The starting design was a 118-residue nanobody directed at a bacterial GNAT family protein. All structures here were modelled, and every statement about binding is a prediction drawn from those models, not a measurement.

Target sequence: MQRPVPISLTGRSIRLDPLQQGDVPALADTVRDGRLWENPYAMTPPPEAMESFVARRLQAVADGSWVAFTVRRLADDKVVGLTNYLTIEPENRRAHIGGTWYAASAQGTVVNPEAKWLLLRHAFDDLDLLGVELRAHVLNTRSRAAIEKLGAKLDGILRQNLILPSGAVRDTAVYSILAAEWPGIRAGLEARLDRDDAHPSV

Starting nanobody: EVQLVESGGGLVQPGGSLRLSCAASDYLDRIDAVGWYRQAPGKGREFVAAIDSRGYTFYADSVKGRFTISRDNSKNTVYLQMNSLRAEDTAVYYCAAEFYDEIYLIYWGQGTQVTVSS

Here is the predicted structure of the unmutated complex.
């Protein structure tokens, strides 16, 4: 398995570009659209912490533990989100997709389905992975619904697997998509994207 | 719930030095990053410096070469050594503890005043 390198992934409506320090102003504006840092289930910094957040994320990319992307909407050339491969395990041919957030105005549009299509296509068709994981807090019903809509299957609930800095104990839902499932999931995603292209959401 | 206690602020002449301390109620190795932010009157809070759990340091351009962030795990304390202070460094300085494992959380101290004036 090749070690992944940061490359751009271009879709019809969006492009995923490798994260750069110069993206800080755009990402700070992105999180203001819906005050995303107030979401207790997301890895979203407030605008004043974005410079530090991006610098630390780029260090993790340099260390080889992450591949980070901005999500750019092509229609208006705006950064509308961030998404990542969190961990790539070459020996097990697996990766995790996560750390994902979008401006409120981009939520419920083609942006997320197309971003997942780009990431899954790259994972299975280019990197030849056996599986891709997606995780969510058990109580994050919005994220879980989006993961299930992709066709990911629940592997299980990790019971009380984290103690958060607040002291709260959480359960984690773990989902996966397997290489054998990707052709059917790809067809479903492409059909979904084709319908959205014909009737674009505002 | 991480509690942070800042100390070391004060009045200093231009060109002078101060060392700020931020004592954390949790082990520093469990905090993904500890940073300093500052807020001047009438301005938003801005990033100054951070040190992560692996020891990497990050600085805003405006303070590079003048400020040094460090940590002492045995005291659960992060320090900001501020040298060559300028009037524009006058602000309330906030310590922040950041966690970004599966969610993003930031805990703020109450702040310490730094005033640079002749």
């Amino acid at each position: 398995m090749q070690r992944p390198v940061p490359i751009s992934l271009t879709g019809r409506s969006i492009r995923l570009d490798p994260l750069q320090q110069g993206d800080v102003p755009a990402l700070a504006d992105t999180v203001r659209d819906g005050r995303l840092w107030e979401n207790p289930y997301a890895m979203t910094p407030p605008p004043e912490a974005m410079e530090s957040f991006v610098a630390r994320r780029l260090q993790a990319v340099a260390d080889g533990s992450w591949v980070a992307f901005t999500v750019r909407r092509l229609a208006d050339d705006k950064v509308v989100g961030l998404t990542n491969y969190l961990t790539i395990e070459p020996e097990n041919r697996r990766a995790h997709i996560g750390g994902t957030w979008y401006a409120a105005s981009a939520q419920g549009t083609v942006v997320n389905p197309e971003a997942k299509w780009l990431l899954l296509r790259h994972a299975f068709d280019d990197l030849d992975l056996l599986g891709v994981e997606l995780r969510a807090h058990v109580l994050n019903t919005r994220s879980r619904a989006a993961i299930e809509k992709l066709g990911a299957k629940l592997d299980g609930i990790l019971r009380q697997n984290l103690i958060l800095p607040s002291g709260a104990v959480r359960d984690t839902a773990v989902y996966s998509i397997l290489a054998a499932e990707w052709p059917g999931i790809r067809a479903g995603l492409e059909a979904r994207l084709d319908r959205d292209d014909a009737h674009p959401s505002v | 719930e991480v509690q942070l206690v800042e100390s070391g602020g004060g009045l200093v002449q231009p060109g002078g030095s101060l060392r700020l301390s931020c004592a954390a109620s949790d082990y520093l190795d469990r905090i993904d990053a500890v940073g300093w932010y500052r807020q001047a009157p009438g301005k938003g809070r801005e990033f100054v410096a951070a040190i992560d759990s692996r020891g990497y340091t990050f600085y805003a351009d405006s303070v590079k070469g003048r400020f040094t962030i460090s940590r002492d795990n045995s005291k659960n304390t992060v320090y900001l050594q501020m040298n060559s202070l300028r009037a524009e460094d006058t602000a309330v300085y906030y310590c922040a503890a950041e966690f970004y494992d599966e969610i993003y959380l930031i805990y703020w101290g109450q702040g310490t005043q730094v005033t640079v004036s002749s």

Residues are numbered sequentially along each chain, not by an antibody scheme. The binder's CDR2 and nearby framework lay along the target helix running from E48 to D63. Its CDR3 reached R56 on that helix, the target loop from Y41 to P46, and the target's strand-and-loop region from L162 to R170. Each step made one or two replacements in the reference, the best design so far, which at first was the starting design.

## Step 1: D52P + Y56W

In the binder's CDR2, D52 had no steady contact, while Y56 packed against target Q59 and hydrogen-bonded to target D63. With D52P + Y56W, computed binding went down sharply. The variant had no reliable placement on the target. Proline may have distorted the loop, or tryptophan may have fitted poorly; the two effects could not be separated.

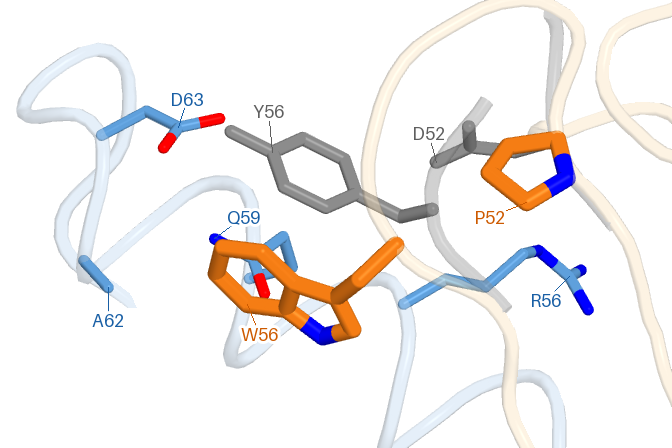
D52P + Y56W laid onto the reference pose near target R56, Q59 and D63, with old side chains gray, new ones orange and target residues blue. Throughout, dashed lines are the polar contacts of just the one model drawn; only those that persist from model to model count as bonds in the text.

## Step 2: Y100E

Y100E changed a CDR3 tyrosine that lay against target R56 and hydrogen-bonded to it. Predicted affinity increased greatly, and this variant became the reference. The glutamate formed salt bridges with target R56 and R57 and packed against target F53. A negative charge probably suited two adjacent arginines better than a neutral ring did.

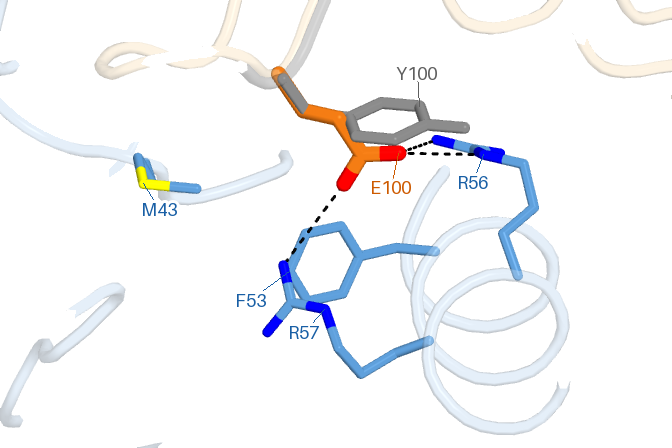
Y100E with target F53, R56 and R57.

## Step 3: Y56D

Y56D replaced the CDR2 tyrosine that rested on target Q59 and D63 and hydrogen-bonded to the latter. The predicted effect was strongly negative. The aspartate sat close to target D63, so repulsion between like charges likely added to the cost of losing the ring and its hydrogen bond.

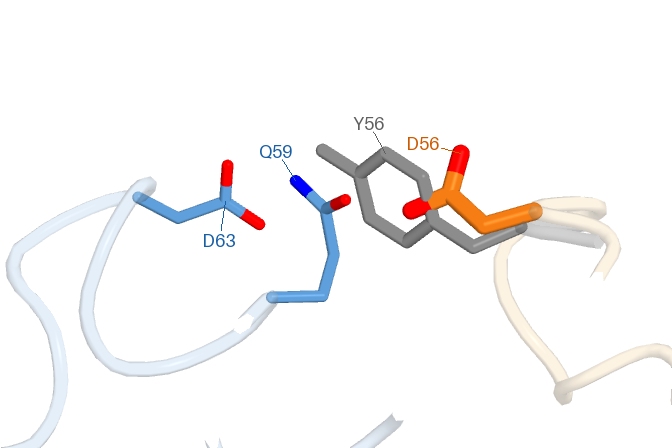
Y56D with target Q59 and D63.

## Step 4: I106M

The binder's I106, in CDR3, packed against target P46. I106M sent computed binding far down. Methionine touched target P45 and made a backbone hydrogen bond with target M43, but the pose shifted: binder E102 lost its packing on target L162, and binder W108 left target E48. Isoleucine's compact, branched shape may have helped keep the loop seated.

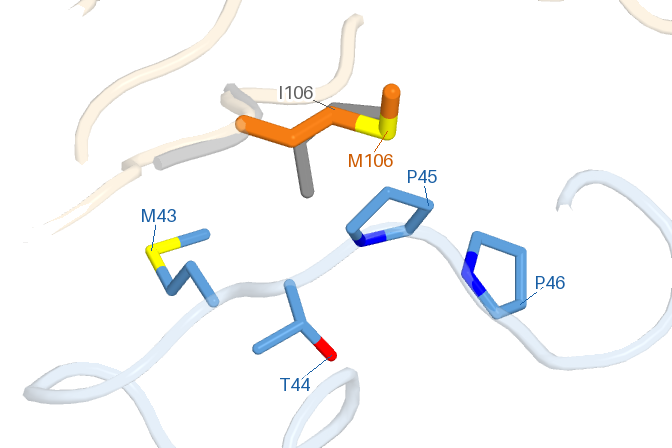
I106M with target M43 to P46, the old binder laid onto the new pose.

## Step 5: Y104M + Y107I

Binder Y104 packed against target M43, T44, P45, P46 and F53 and shared a backbone hydrogen bond with target A42. Binder Y107 only grazed target P165 and S166. Predicted affinity decreased greatly with Y104M + Y107I, and no dependable pose emerged. Losing the well-surrounded ring at 104 was a plausible cause, though it was not tested alone.

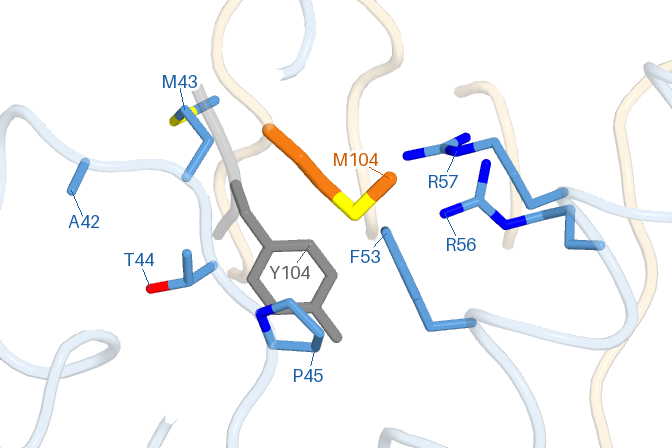
Y104M with target A42 to P45 and F53.

## Step 6: E100Q + Y104N

E100Q + Y104N changed both the glutamate paired with target R56 and R57 and the tyrosine lying along target M43 to P46. The predicted effect was large and negative. The model could not settle on a binding position, perhaps because the neutral amides gave up a charge and a broad packing surface at once.

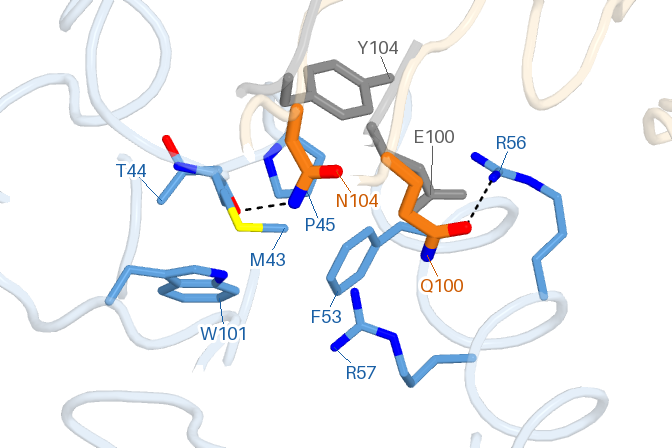
E100Q + Y104N with target M43, P45, F53, R56 and R57.

## Step 7: Y56M + Y104F

Y56M + Y104F replaced two binder tyrosines, one against target Q59 and D63, the other against target A42 to P46 and F53. Computed binding went down. Phenylalanine kept all the old contacts and added target A49, while binder I103 gained target A42. Methionine touched only target Q59. The lost hydrogen bond to D63 was the likelier cause, though Y104F may have contributed.

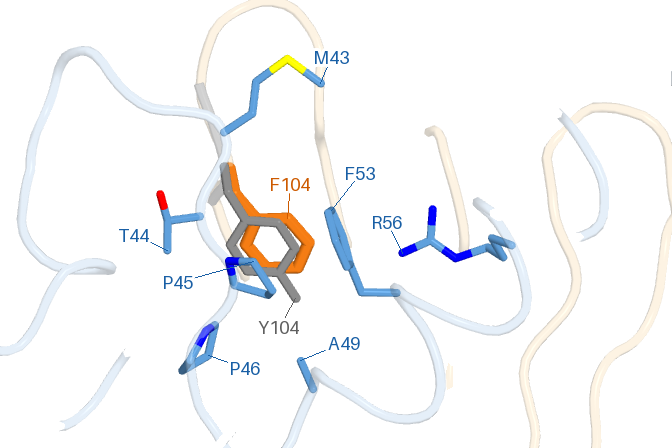
Y104F with target M43 to P46, A49 and F53.

## Step 8: F99Y

F99Y added a hydroxyl to the CDR3 ring that packed against target P165. Predicted affinity decreased. The tyrosine held no steady contact with the target, suggesting that the polar group drew the ring away from the proline's nonpolar surface.

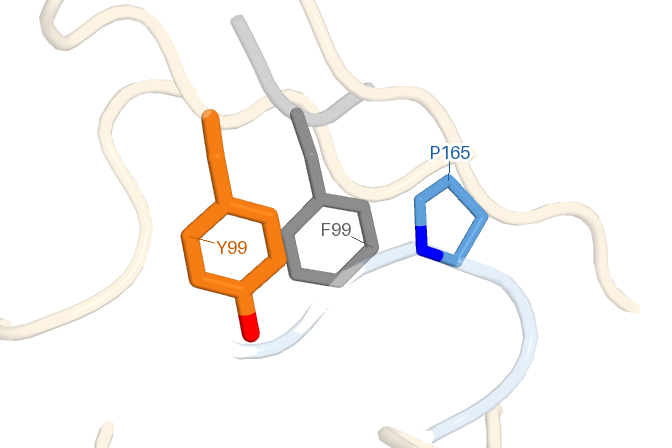
F99Y with target P165.

## Step 9: R54N + I103V

In CDR2, R54 formed a salt bridge with target D63; in CDR3, I103 packed against target Y41. The predicted effect of R54N + I103V was positive, and the pair entered the reference. Valine still touched target Y41, while asparagine had no lasting contact. The salt bridge was evidently dispensable here, but the contacts did not explain the gain or show which replacement produced it.

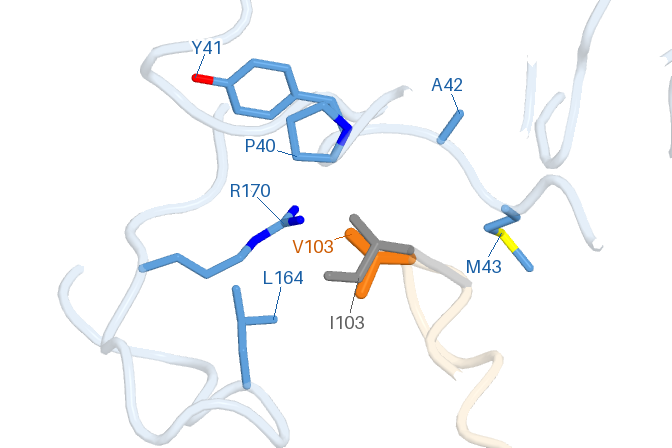
I103V with target P40, Y41, A42 and L164.

## Step 10: E102G

E102G removed a CDR3 side chain that packed against target L162 and formed a salt bridge with target R170. Computed binding stayed about the same, so the reference kept E102. Glycine hydrogen-bonded to target R170 through its backbone. That bond may have compensated, or the salt bridge may have been worth little.

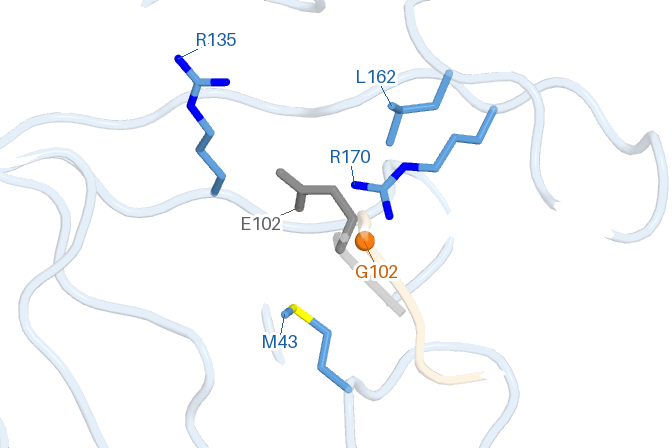
E102G with target L162 and R170.

## Step 11: F99T + E102D

F99T + E102D shortened the binder side chains that met target P165 and target L162 and R170, respectively. Predicted affinity decreased steeply. Threonine still touched P165 and aspartate still touched L162, but the salt bridge disappeared. Binder V103 and I106 picked up target P40 and P46. Since step 10 had tolerated losing that bridge, the missing ring at 99 was suspect, although aspartate could have carried its own penalty.

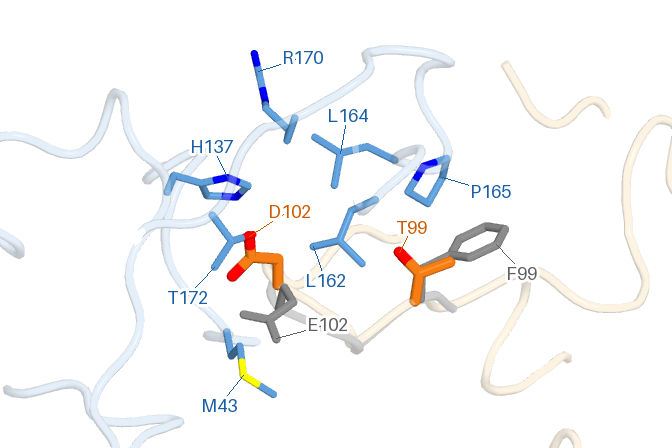
F99T + E102D with target L162, P165 and R170.

## Step 12: E100F + Y107S

Binder E100 bridged target R56 and R57, while binder Y107 packed against target P165 and hydrogen-bonded to the backbone of target S166. After E100F + Y107S, computed binding went down a long way. Phenylalanine lay against target F53 and R57 without any charge pairing, and serine hardly reached P165. The loss fitted a preference for glutamate at 100, but either replacement could have hurt.

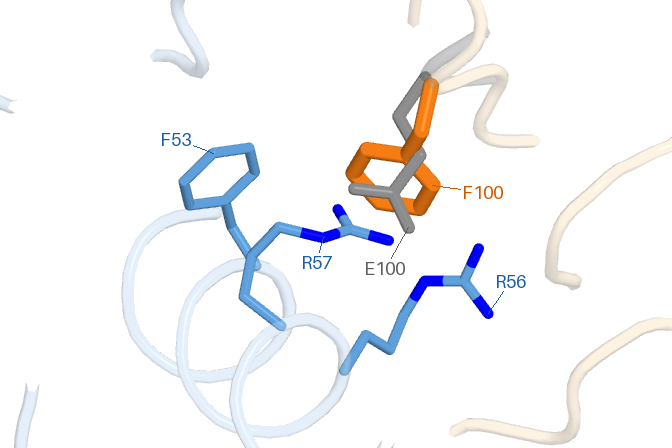
E100F with target F53, R56 and R57.

## Step 13: I106L

I106L substituted an isomer for the CDR3 isoleucine, which in this reference only brushed target A49. The predicted effect was negative. Leucine packed against target P46, so the contacts gave no clear reason. As with methionine, the loop may have missed a side chain that branches next to the backbone.

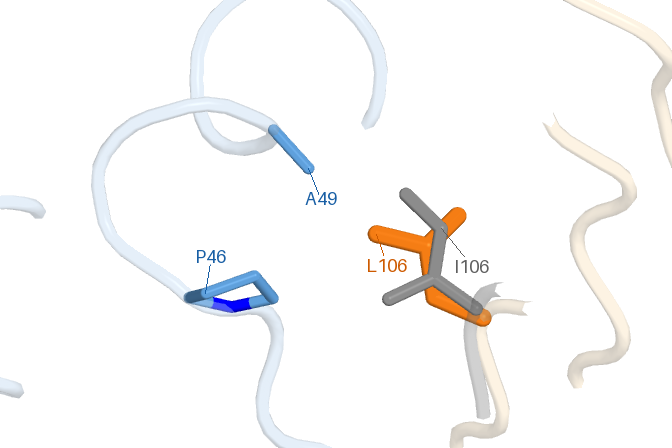
I106L with target P46 and A49.

## Step 14: Y56K

Y56K put a positive charge in place of the tyrosine that touched target Q59 and hydrogen-bonded to target D63. Predicted affinity decreased. Lysine packed against Q59 but formed no salt bridge with D63. An opposite charge on a flexible chain apparently could not match a hydroxyl held in position by a rigid ring.

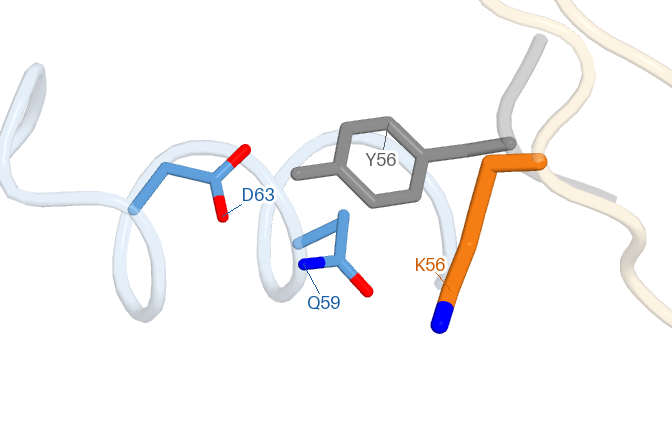
Y56K with target Q59 and D63.

## Step 15: D101I + E102G

In CDR3, D101 made only glancing contact with target L162, while E102 packed against it and paired with target R170. With D101I + E102G, computed binding went up, giving a new reference. Isoleucine packed against L162, glycine lightly touched that residue and target Y41 to M43, and binder V103 moved from target Y41 to P40. Because E102G alone had been neutral, the gain probably came from placing a hydrophobic residue against the leucine, perhaps helped by glycine's flexibility.

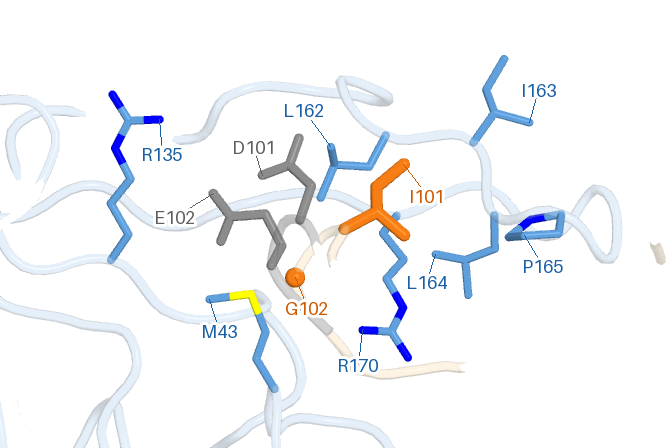
D101I + E102G with target L162 to P165 and R170.

## Step 16: V103W + Y104T

Binder V103 touched target P40, and binder Y104 lay along target M43 to P46 with its backbone bonded to target A42. The predicted effect of V103W + Y104T was strongly negative. Tryptophan spread over target P40 to A42 and L164, and the new residues hydrogen-bonded to the target backbone at P40 and T44. However, position 104 lost A42 and P46, binder E1 lost its backbone bond to target P165, and binder E100 left target F53. Moving the bulk along the loop seemed to unsettle more than it added.

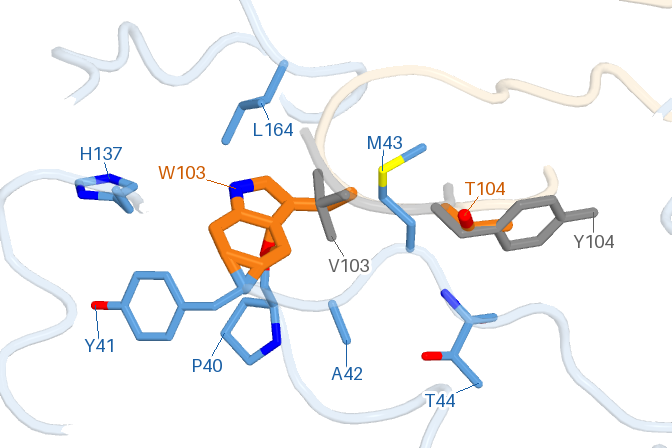
V103W + Y104T with target P40 to T44 and L164.

## Step 17: F58M

F58M replaced the CDR2 ring that sat on target A55, R56 and Q59. Predicted affinity decreased substantially. Methionine kept A55 and R56 but traded Q59 for target S52. Binder Y56 lost both its packing and its hydrogen bond with target D63, and binder V103 slid back to target Y41. The phenylalanine probably both covered the helix and braced the nearby tyrosine.

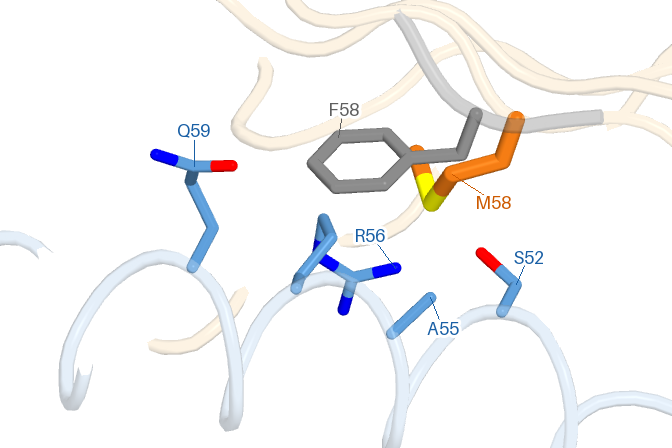
F58M with target S52, A55, R56 and Q59.

## Step 18: I101T

I101T exchanged the isoleucine packed against target L162 for a smaller, polar residue. Computed binding went down. Threonine scarcely reached L162, binder E100 lost target F53, and binder V103 shifted from target P40 to P165. This supported the inference that hydrophobic packing at 101 had driven the gain in step 15.

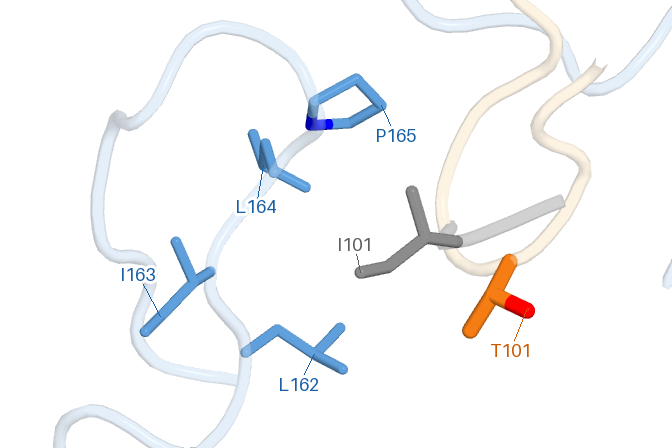
I101T with target L162 to P165.

## The final design

The best design overall was the reference from step 15, carrying R54N + Y100E + D101I + E102G + I103V. Its predicted affinity was far higher than that of the start, and its interface was modelled with confidence.

Final nanobody: EVQLVESGGGLVQPGGSLRLSCAASDYLDRIDAVGWYRQAPGKGREFVAAIDSNGYTFYADSVKGRFTISRDNSKNTVYLQMNSLRAEDTAVYYCAAEFEIGVYLIYWGQGTQVTVSS

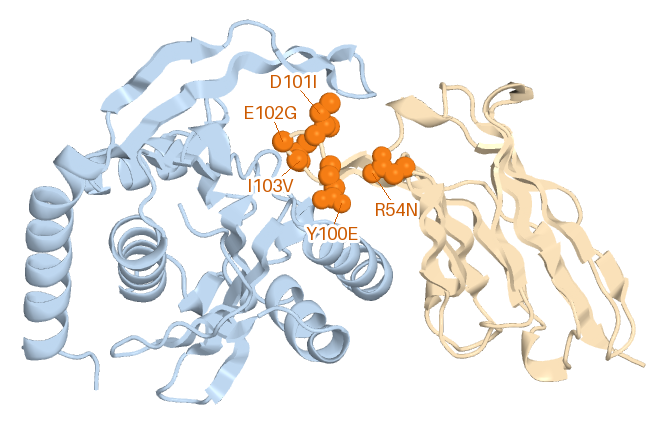
The final complex, with the target pale blue, the binder pale orange and the side chains that differ from the start as orange spheres.

Against this target, the predictions favored a glutamate at binder position 100, paired with target R56 and R57, and a hydrophobic residue at 101 against target L162. They also favored the binder's aromatic side chains: Y56 bonded to target D63, F58 on the helix, F99 on target P165 and, judging from paired replacements only, Y104 along target M43 to P46. Isoleucine was preferred at 106, and valine and glycine were accepted at 103 and 102. The salt bridges from binder 54 and 102 could be given up.

The predictions disfavored a charge at binder position 56, especially an acid beside target D63, polar groups at 99 or 101, and exchanging the well-seated rings for smaller or more flexible side chains. New local contacts did not pay off when established ones elsewhere in the interface were lost.